Student: The target is the yeast UV excision repair protein RAD23: MVSLTFKNFKKEKVPLDLEPSNTILETKTKLAQSISCEESQIKLIYSGKVLQDSKTVSECGLKDGDQVVFMVSQKKSTKTKVTERDPNSSSVDKLAAALEHHHHHH

The starting nanobody, numbered sequentially along its chain, is: QVQLQESGGGLVQAGGSLRLSCAASGTSYIIAMMGWYRQAPGKEREFVATIIIDGDAEYADSVKGRFTISRDNAKNTVYLQMNSLKPEDTAVYYCAVDANNRSRPGRVDDYWGQGTQVTVSS

Predicted structure:
């Protein structure tokens, strides 16, 4: 069991108990439940790096008693999502596919 | 110890602009998150904006679209560009930093600036 404290810029602290084999995605899921958001909104920062979802607690080097910084992004609805319901031409499909795989419009 | 030096506050007319800067020193630390709070007279200190090491940022709803936060990682400096200022933006603006020790990244220490006054006249 690895006991971690998650801290945001507002100085709110959330303690979680994890296993070394838990993924960062599972960790975000537990944190999201605790703070009433979606795991996709959460970024975790440890040792100057944003942690990757597919890594485990152990692989990130997280140790019992460590603090992890988190940020909750505001969910933004993209207007481009409407292109997924194209009725007419295949050219719309090509555009929609490209847009749906890349959301760097901020 | 991380030391924070703020600058850029002042008096400005409504609709005007100001740019705040905050330089962090303390090379033995990794600056994970930098940002700004503000406190108006008689109110609680409130979140304004924050930016993490990869450049992703978050804003309070009241300033979104008018304020832009940025950072220069080489200088450990955070900036707040404040445009379209309103009288309700009048407050003391505090730089704040969450920093990790390079040798023991499991500790996160909080550092606060002394604050810089921003006054927006109508």
């Amino acid at each position: 069991m690895v006991s971690l404290t998650f801290k945001n810029f507002k100085k709110e602290k959330v303690p979680l108990d994890l296993e070394p084999s838990n993924t960062i995605l599972e960790t975000k899921t537990k944190l999201a439940q605790s703070i009433s958001c979606e795991e996709s909104q959460i970024k975790l920062i440890y040792s100057g790096k944003v942690l990757q979802d597919s890594k485990t607690v152990s692989e990130c080097g997280l140790k019992d008693g460590d603090q992890v910084v988190f940020m909750v992004s505001q969910k933004k609805s993209t207007k481009t999502k409407v292109t997924e319901r194209d009725p007419n031409s295949s050219s719309v499909d090509k555009l929609a596919a490209a847009l749906e795989h890349h959301h760097h419009h901020h | 110890q991380v030391q924070l030096q703020e600058s850029g506050g002042g008096l400005v007319q409504a609709g005007g602009s100001l740019r705040l800067s905050c330089a962090a020193s303390g090379t033995s630390y990794i600056i994970a998150m930098m940002g700004w709070y503000r406190q108006a007279p008689g109110k609680e200190r409130e979140f304004v904006a924050t930016i993490i090491i990869d450049g992703d940022a978050e804003y309070a709803d009241s300033v979104k679209g008018r304020f832009t936060i940025s950072r220069d990682n080489a200088k450990n400096t955070v900036y707040l560009q404040m445009n379209s200022l309103k009288p309700e933006d009048t407050a003391v603006y505090y730089c704040a930093v969450d920093a990790n020790n390079r040798s023991r990244p499991g500790r996160v220490d909080d550092y606060w600036g002394q604050g810089t006054q921003v006054t927006v006249s109508s």

Where does it sit?

Tutor: Across the target's strands and neighbouring loops. Target F9 nestles among binder M33, Y37, F47, T50 and A96. CDR2 faces target K43, I45 and M71, while CDR3 reaches K7, K11, Q67 and V69. All structures and effects of replacements here come from computer predictions, not measurements.

Student: Take D to E at position 56 in CDR2, with CDR3's P to Y at 105, R to N at 107 and D to E at 110. The aspartates pair with target K43, K7 and K11, P105 touches Y46 and S47, and R107 grazes Q67. Any binding benefit?

Tutor: None. It's a large predicted liability. The glutamates retain K43 and K11, but Y105 and N107 find no partner. The nanobody shifts, losing CDR3's backbone hydrogen bonds to Q67, so conserving charge seems insufficient.

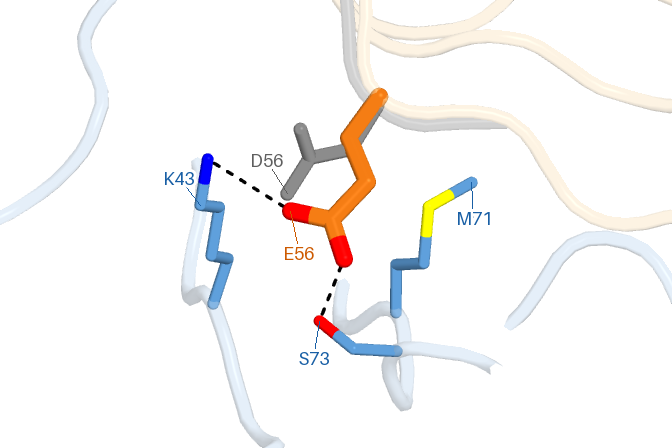
D to E at binder position 56 near target K43, M71 and S73, with the old side chain gray, the new orange and the target blue. Here and below, any dashes link polar atoms that lie close in one sampled model; only those that persist from model to model count as bonds in the text.

Student: Next, G to F at 35 in CDR1, I to H at 53, E to I at 58 in CDR2, and D to Y at 110. G35 skims target F9, I53 touches G48, E58 brushes M71, and D110 pairs with lysines. Is binding diminished?

Tutor: Yes, greatly, by prediction. No reliable arrangement emerges, so contacts cannot identify a culprit.

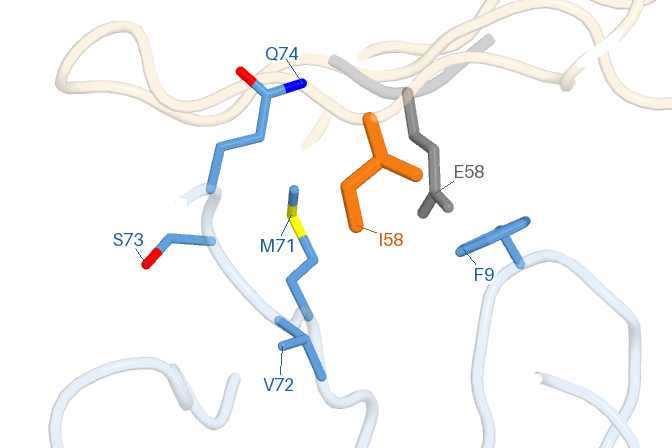
E to I at 58, near target M71, V72 and Q74.

Student: Within CDR2, try T to V at 50, I to T at 52, D to G at 56 and E to I at 58. These meet, respectively, target F9, the K43/I45/M71 patch, K43 and, faintly, M71. Does that hurt?

Tutor: Yes, it badly hurts predicted binding, and again the placement is uncertain. Shrinking I52 may sacrifice hydrophobic contact.

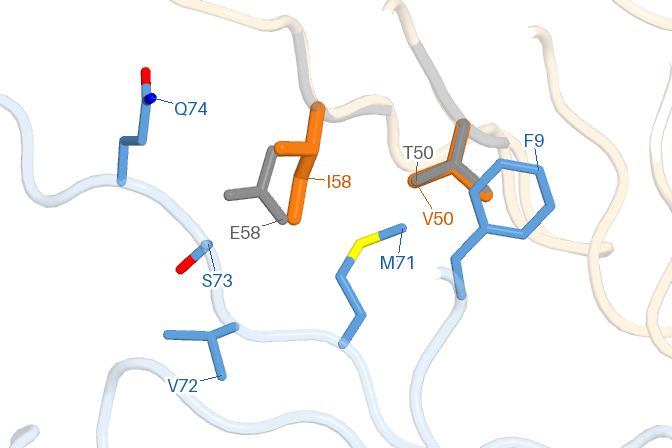
E to I at 58 and T to V at 50, overlaid on the earlier complex near target F9 and M71.

Student: In CDR3, A96 touches target F9 and R104 has no lasting partner. Any benefit from A to V at 96 with R to N at 104?

Tutor: Yes, a large predicted benefit, making this mutant the baseline. V96 still meets F9, plausibly filling the space around its ring better, though N104, still without a partner, could contribute. Target K7 trades its salt bridge with D110 for a hydrogen bond to V108's backbone.

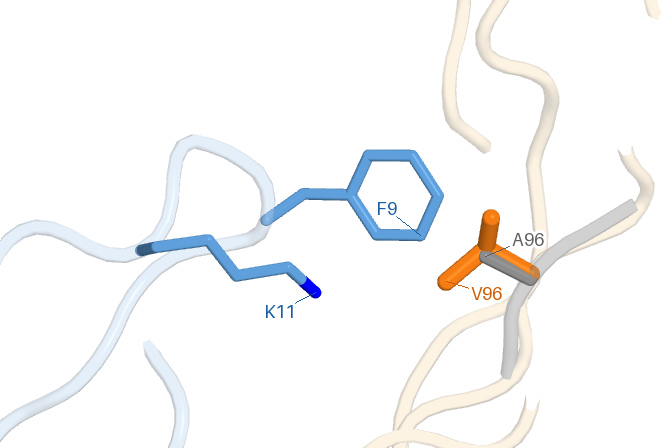
A to V at 96, near target F9 and K11.

Student: E58 now pairs with target K10, and D110 with K11. Is binding diminished with E to D at 58 and D to F at 110?

Tutor: Yes, sharply, in the prediction. D58 switches to K43, which D54 loses, and F110 lies against K7, N8, F9 and V69. The binder moves, parting F47 from F9. Perhaps aspartate is too short to reach K10.

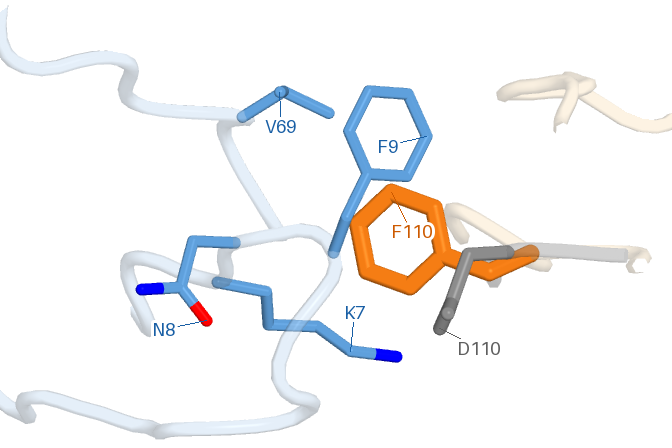
D to F at 110, near target K7, N8, F9 and V69.

Student: I52 covers target K43, I45 and M71, and G106 in CDR3 bonds backbone to backbone with Q67. Does I to Y at 52 with G to K at 106 hurt?

Tutor: Yes, predicted binding falls steeply. K106 keeps that bond and adds D66, while Y52 loses K43. A broad ring may fit this patch less well than isoleucine.

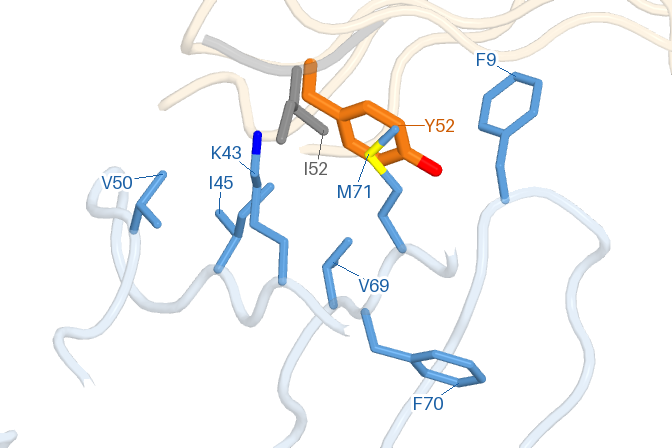
I to Y at 52, near target K43, I45 and M71.

Student: Any benefit from G to S at 35, T to V at 50, I to M at 51 and R to N at 107? T50 touches target F9; G35, I51 and R107 merely skim F9, M71 and Q67, respectively.

Tutor: None; the predicted cost is large. Of these, only V50 holds its contact, and the binder slides, separating Y37 from F9 and M33 from M71. Even serine might crowd the pocket for F9.

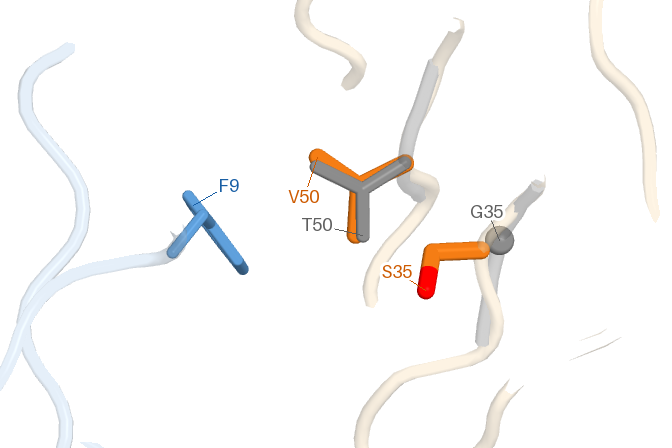
T to V at 50 and G to S at 35, near target F9.

Student: Is binding diminished with I to F at 52 and V to E at 108? I52 covers its patch, while V108 in CDR3 touches target V69 and hydrogen-bonds through its backbone to K7 and Q67.

Tutor: Yes, the expected drop is large. F52 keeps the patch and adds V50, but E108 only grazes K7. The binder resettles, with A32 and M33 leaving V69. A charge probably suits that hydrophobic spot poorly.

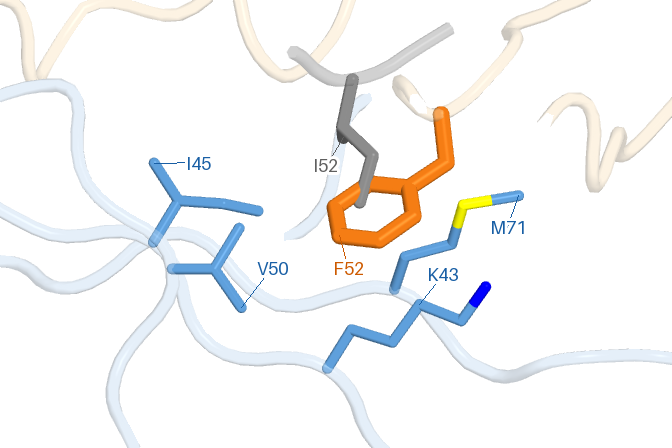
I to F at 52, near target K43, I45, V50 and M71.

Student: Consider G to L at 35, Y to F at 59, V to Q at 96 and G to R at 106. G35 and V96 border target F9, Y59 in CDR2 currently lacks steady contact, and G106 bonds to Q67. Does this hurt?

Tutor: Yes, heavily, as modelled. L35 reaches F9, but M33 and Y37 lose it, suggesting that leucine displaces the ring. Q96 hydrogen-bonds to K11 instead of touching F9, and R106 loses the Q67 bond.

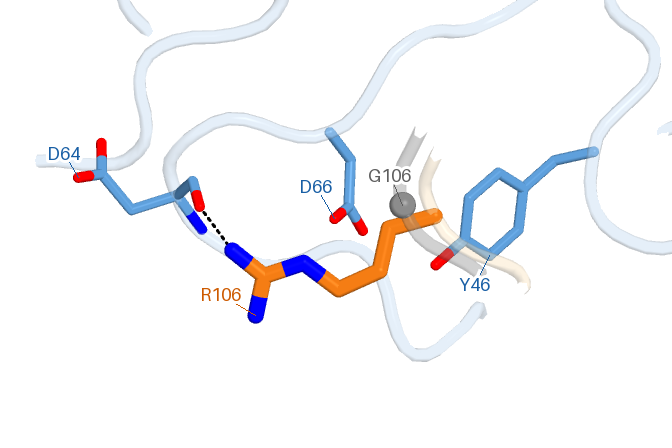
G to R at 106, near target Y46, D64 and D66.

Student: D56 and CDR3's D98 form salt bridges with target K43 and K11. Any benefit from D to S at 56 with D to M at 98?

Tutor: Yes, a clear predicted benefit, and this becomes the baseline. S56 hydrogen-bonds to K43, while M98 lies against K7, N8, F9 and V69. Flexible, nonpolar methionine plausibly extends the hydrophobic enclosure of F9, though neither replacement appears alone.

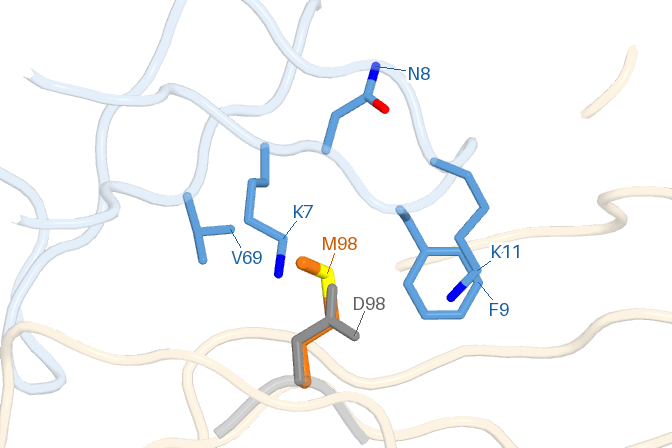
D to M at 98, near target K7, N8, F9 and V69.

Student: Now D to E at 54, Y to N at 59, P to L at 105 and G to A at 106. D54 pairs with target K43, Y59 brushes Q74, P105 touches S47, and G106 bonds to Q67. Is binding diminished?

Tutor: No, it is predicted to be about the same, and the baseline stays. N59 and L105 make little or no contact, and S56 loses K43. E54 preserves the salt bridge and A106 the backbone bond, which may be enough.

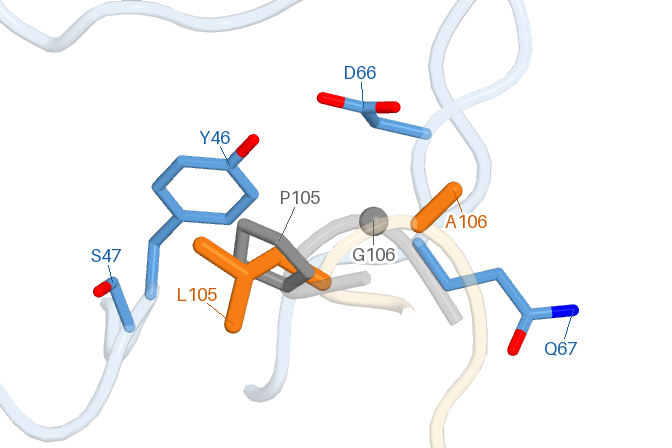
G to A at 106 and P to L at 105, near target S47, D66 and Q67.

Student: What about T to V at 50, P to L at 105, G to N at 106 and R to A at 107? T50 meets target F9, P105 meets S47, and the other two face Q67. Does that hurt?

Tutor: No, predicted binding is essentially unchanged, so the baseline stands. V50, shaped like threonine, still meets F9, and N106 keeps the Q67 bond. L105 loses contact and E58 releases K10, so neither interaction seems indispensable.

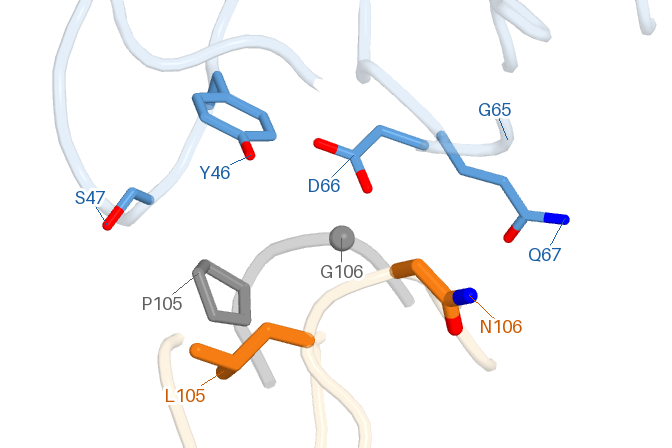
G to N at 106 and P to L at 105, near target S47, D66 and Q67.

Student: Any benefit from G to A at 35, beside target F9, with G to V at 106, bonded to Q67?

Tutor: None. It's a plain predicted liability. V106 keeps the bond. A35 touches F9, but F47 and T50 lose it, suggesting that even a methyl group intrudes.

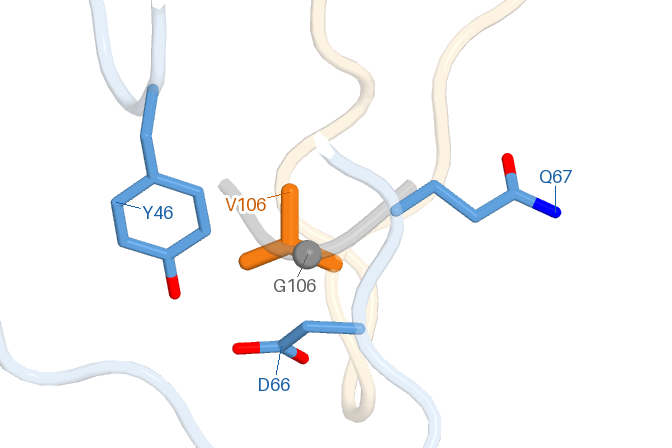
G to V at 106, near target Y46, D66 and Q67.

Student: Take S to G at 28 in CDR1, with CDR3's N to S at 100, R to N at 107 and D to Y at 110. S28 has no steady partner, N100 and R107 graze target S47 and Q67, and D110 pairs with K11. Is binding diminished?

Tutor: No; it is predicted to be clearly enhanced, giving a new baseline. Y110 rests against K7, F9 and K11 and hydrogen-bonds to N8's backbone, while the other replacements make little or no contact. Tyrosine, offering both ring and hydroxyl, is the likeliest contributor. It also appears in an earlier, much poorer mutant, so context probably matters.

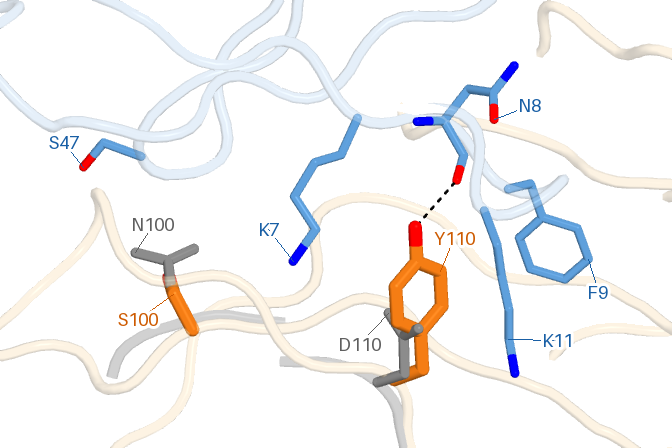
D to Y at 110 and N to S at 100, near target K7, N8, F9, K11 and S47.

Student: Does G to F at 35, V to A at 96, G to R at 106 and Y to I at 110 hurt? G106 bonds to target Q67; the others surround F9.

Tutor: Yes, predicted binding suffers greatly. F35 contacts F9, but A96 loses it and I110 only skims it. R106 keeps Q67 and adds D64 and D66, which apparently cannot offset the disturbed pocket.

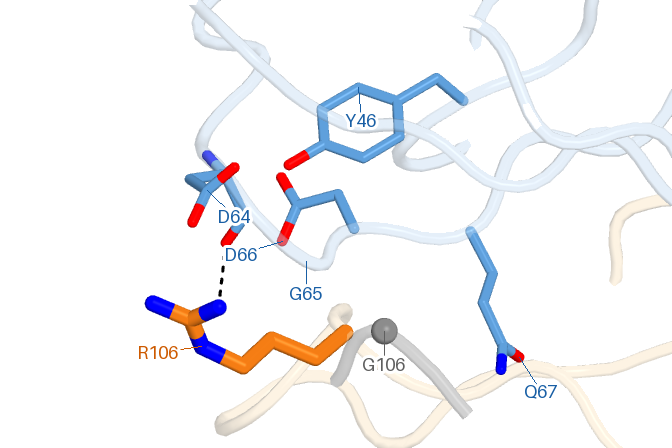
G to R at 106, near target D64, D66 and Q67.

Student: Try CDR1's I to N at 30 and M to W at 33, with E to A at 58 and Y to Q at 110. I30 touches target S47, M33 spans F9, V69 and M71, E58 pairs with K10, and Y110 covers K7, F9 and K11. Any benefit?

Tutor: None; it's a large predicted liability. N30 retains S47 and Q110 bonds to F9's backbone, but A58 loses K10 and W33 keeps only F9. Y37 and V96 lose F9 too, perhaps crowded out by tryptophan.

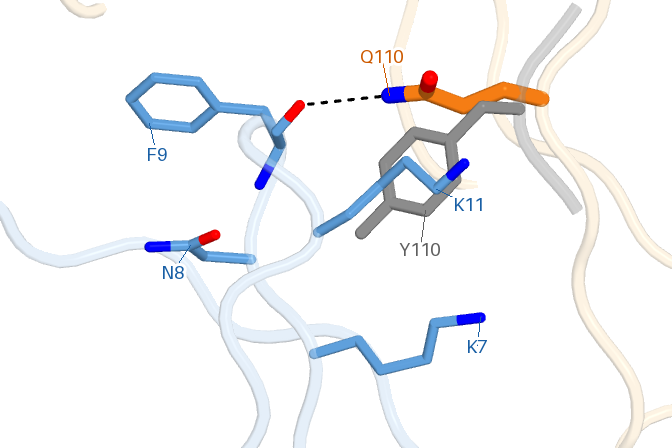
Y to Q at 110, near target K7, N8, F9 and K11.

Student: Which design comes out best?

Tutor: The one carrying G28, S56, V96, M98, S100, N104, N107 and Y110, with a confidently modelled interface and far better predicted binding than the start: QVQLQESGGGLVQAGGSLRLSCAASGTGYIIAMMGWYRQAPGKEREFVATIIIDGSAEYADSVKGRFTISRDNAKNTVYLQMNSLKPEDTAVYYCVVMASNRSNPGNVDYYWGQGTQVTVSS

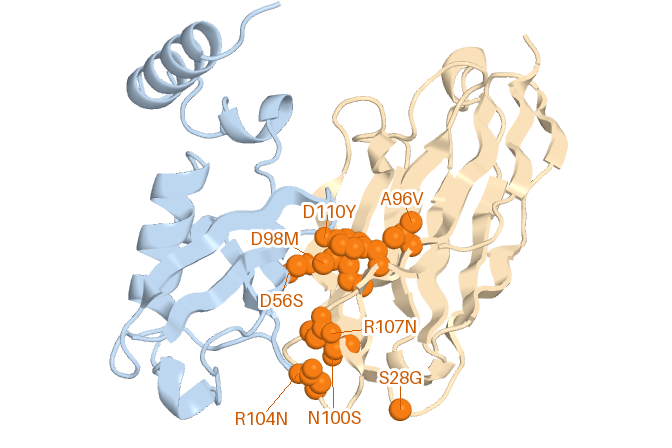
The final complex, with the target pale blue, the binder pale orange and changed side chains as orange spheres.

Student: So what does this target want?

Tutor: The predictions favor enclosing target F9 with binder M33, Y37, F47, V96, M98 and Y110, with threonine or valine at 50 and glycine leaving room at 35. They favor isoleucine at 52 against I45 and M71, an acid at 54 for K43, glutamate at 58, and valine at 108 against V69. Position 106 holds Q67 through its backbone and accepts glycine, alanine or asparagine.

Since replacements come in groups, individual blame is tentative. Still, the predictions argue against any side chain at 35, aromatic rings at 33 or 52, charge at 108, and long basic residues at 106. Beside F9, they prefer well-fitted methionine and tyrosine at 98 and 110 to the original acids.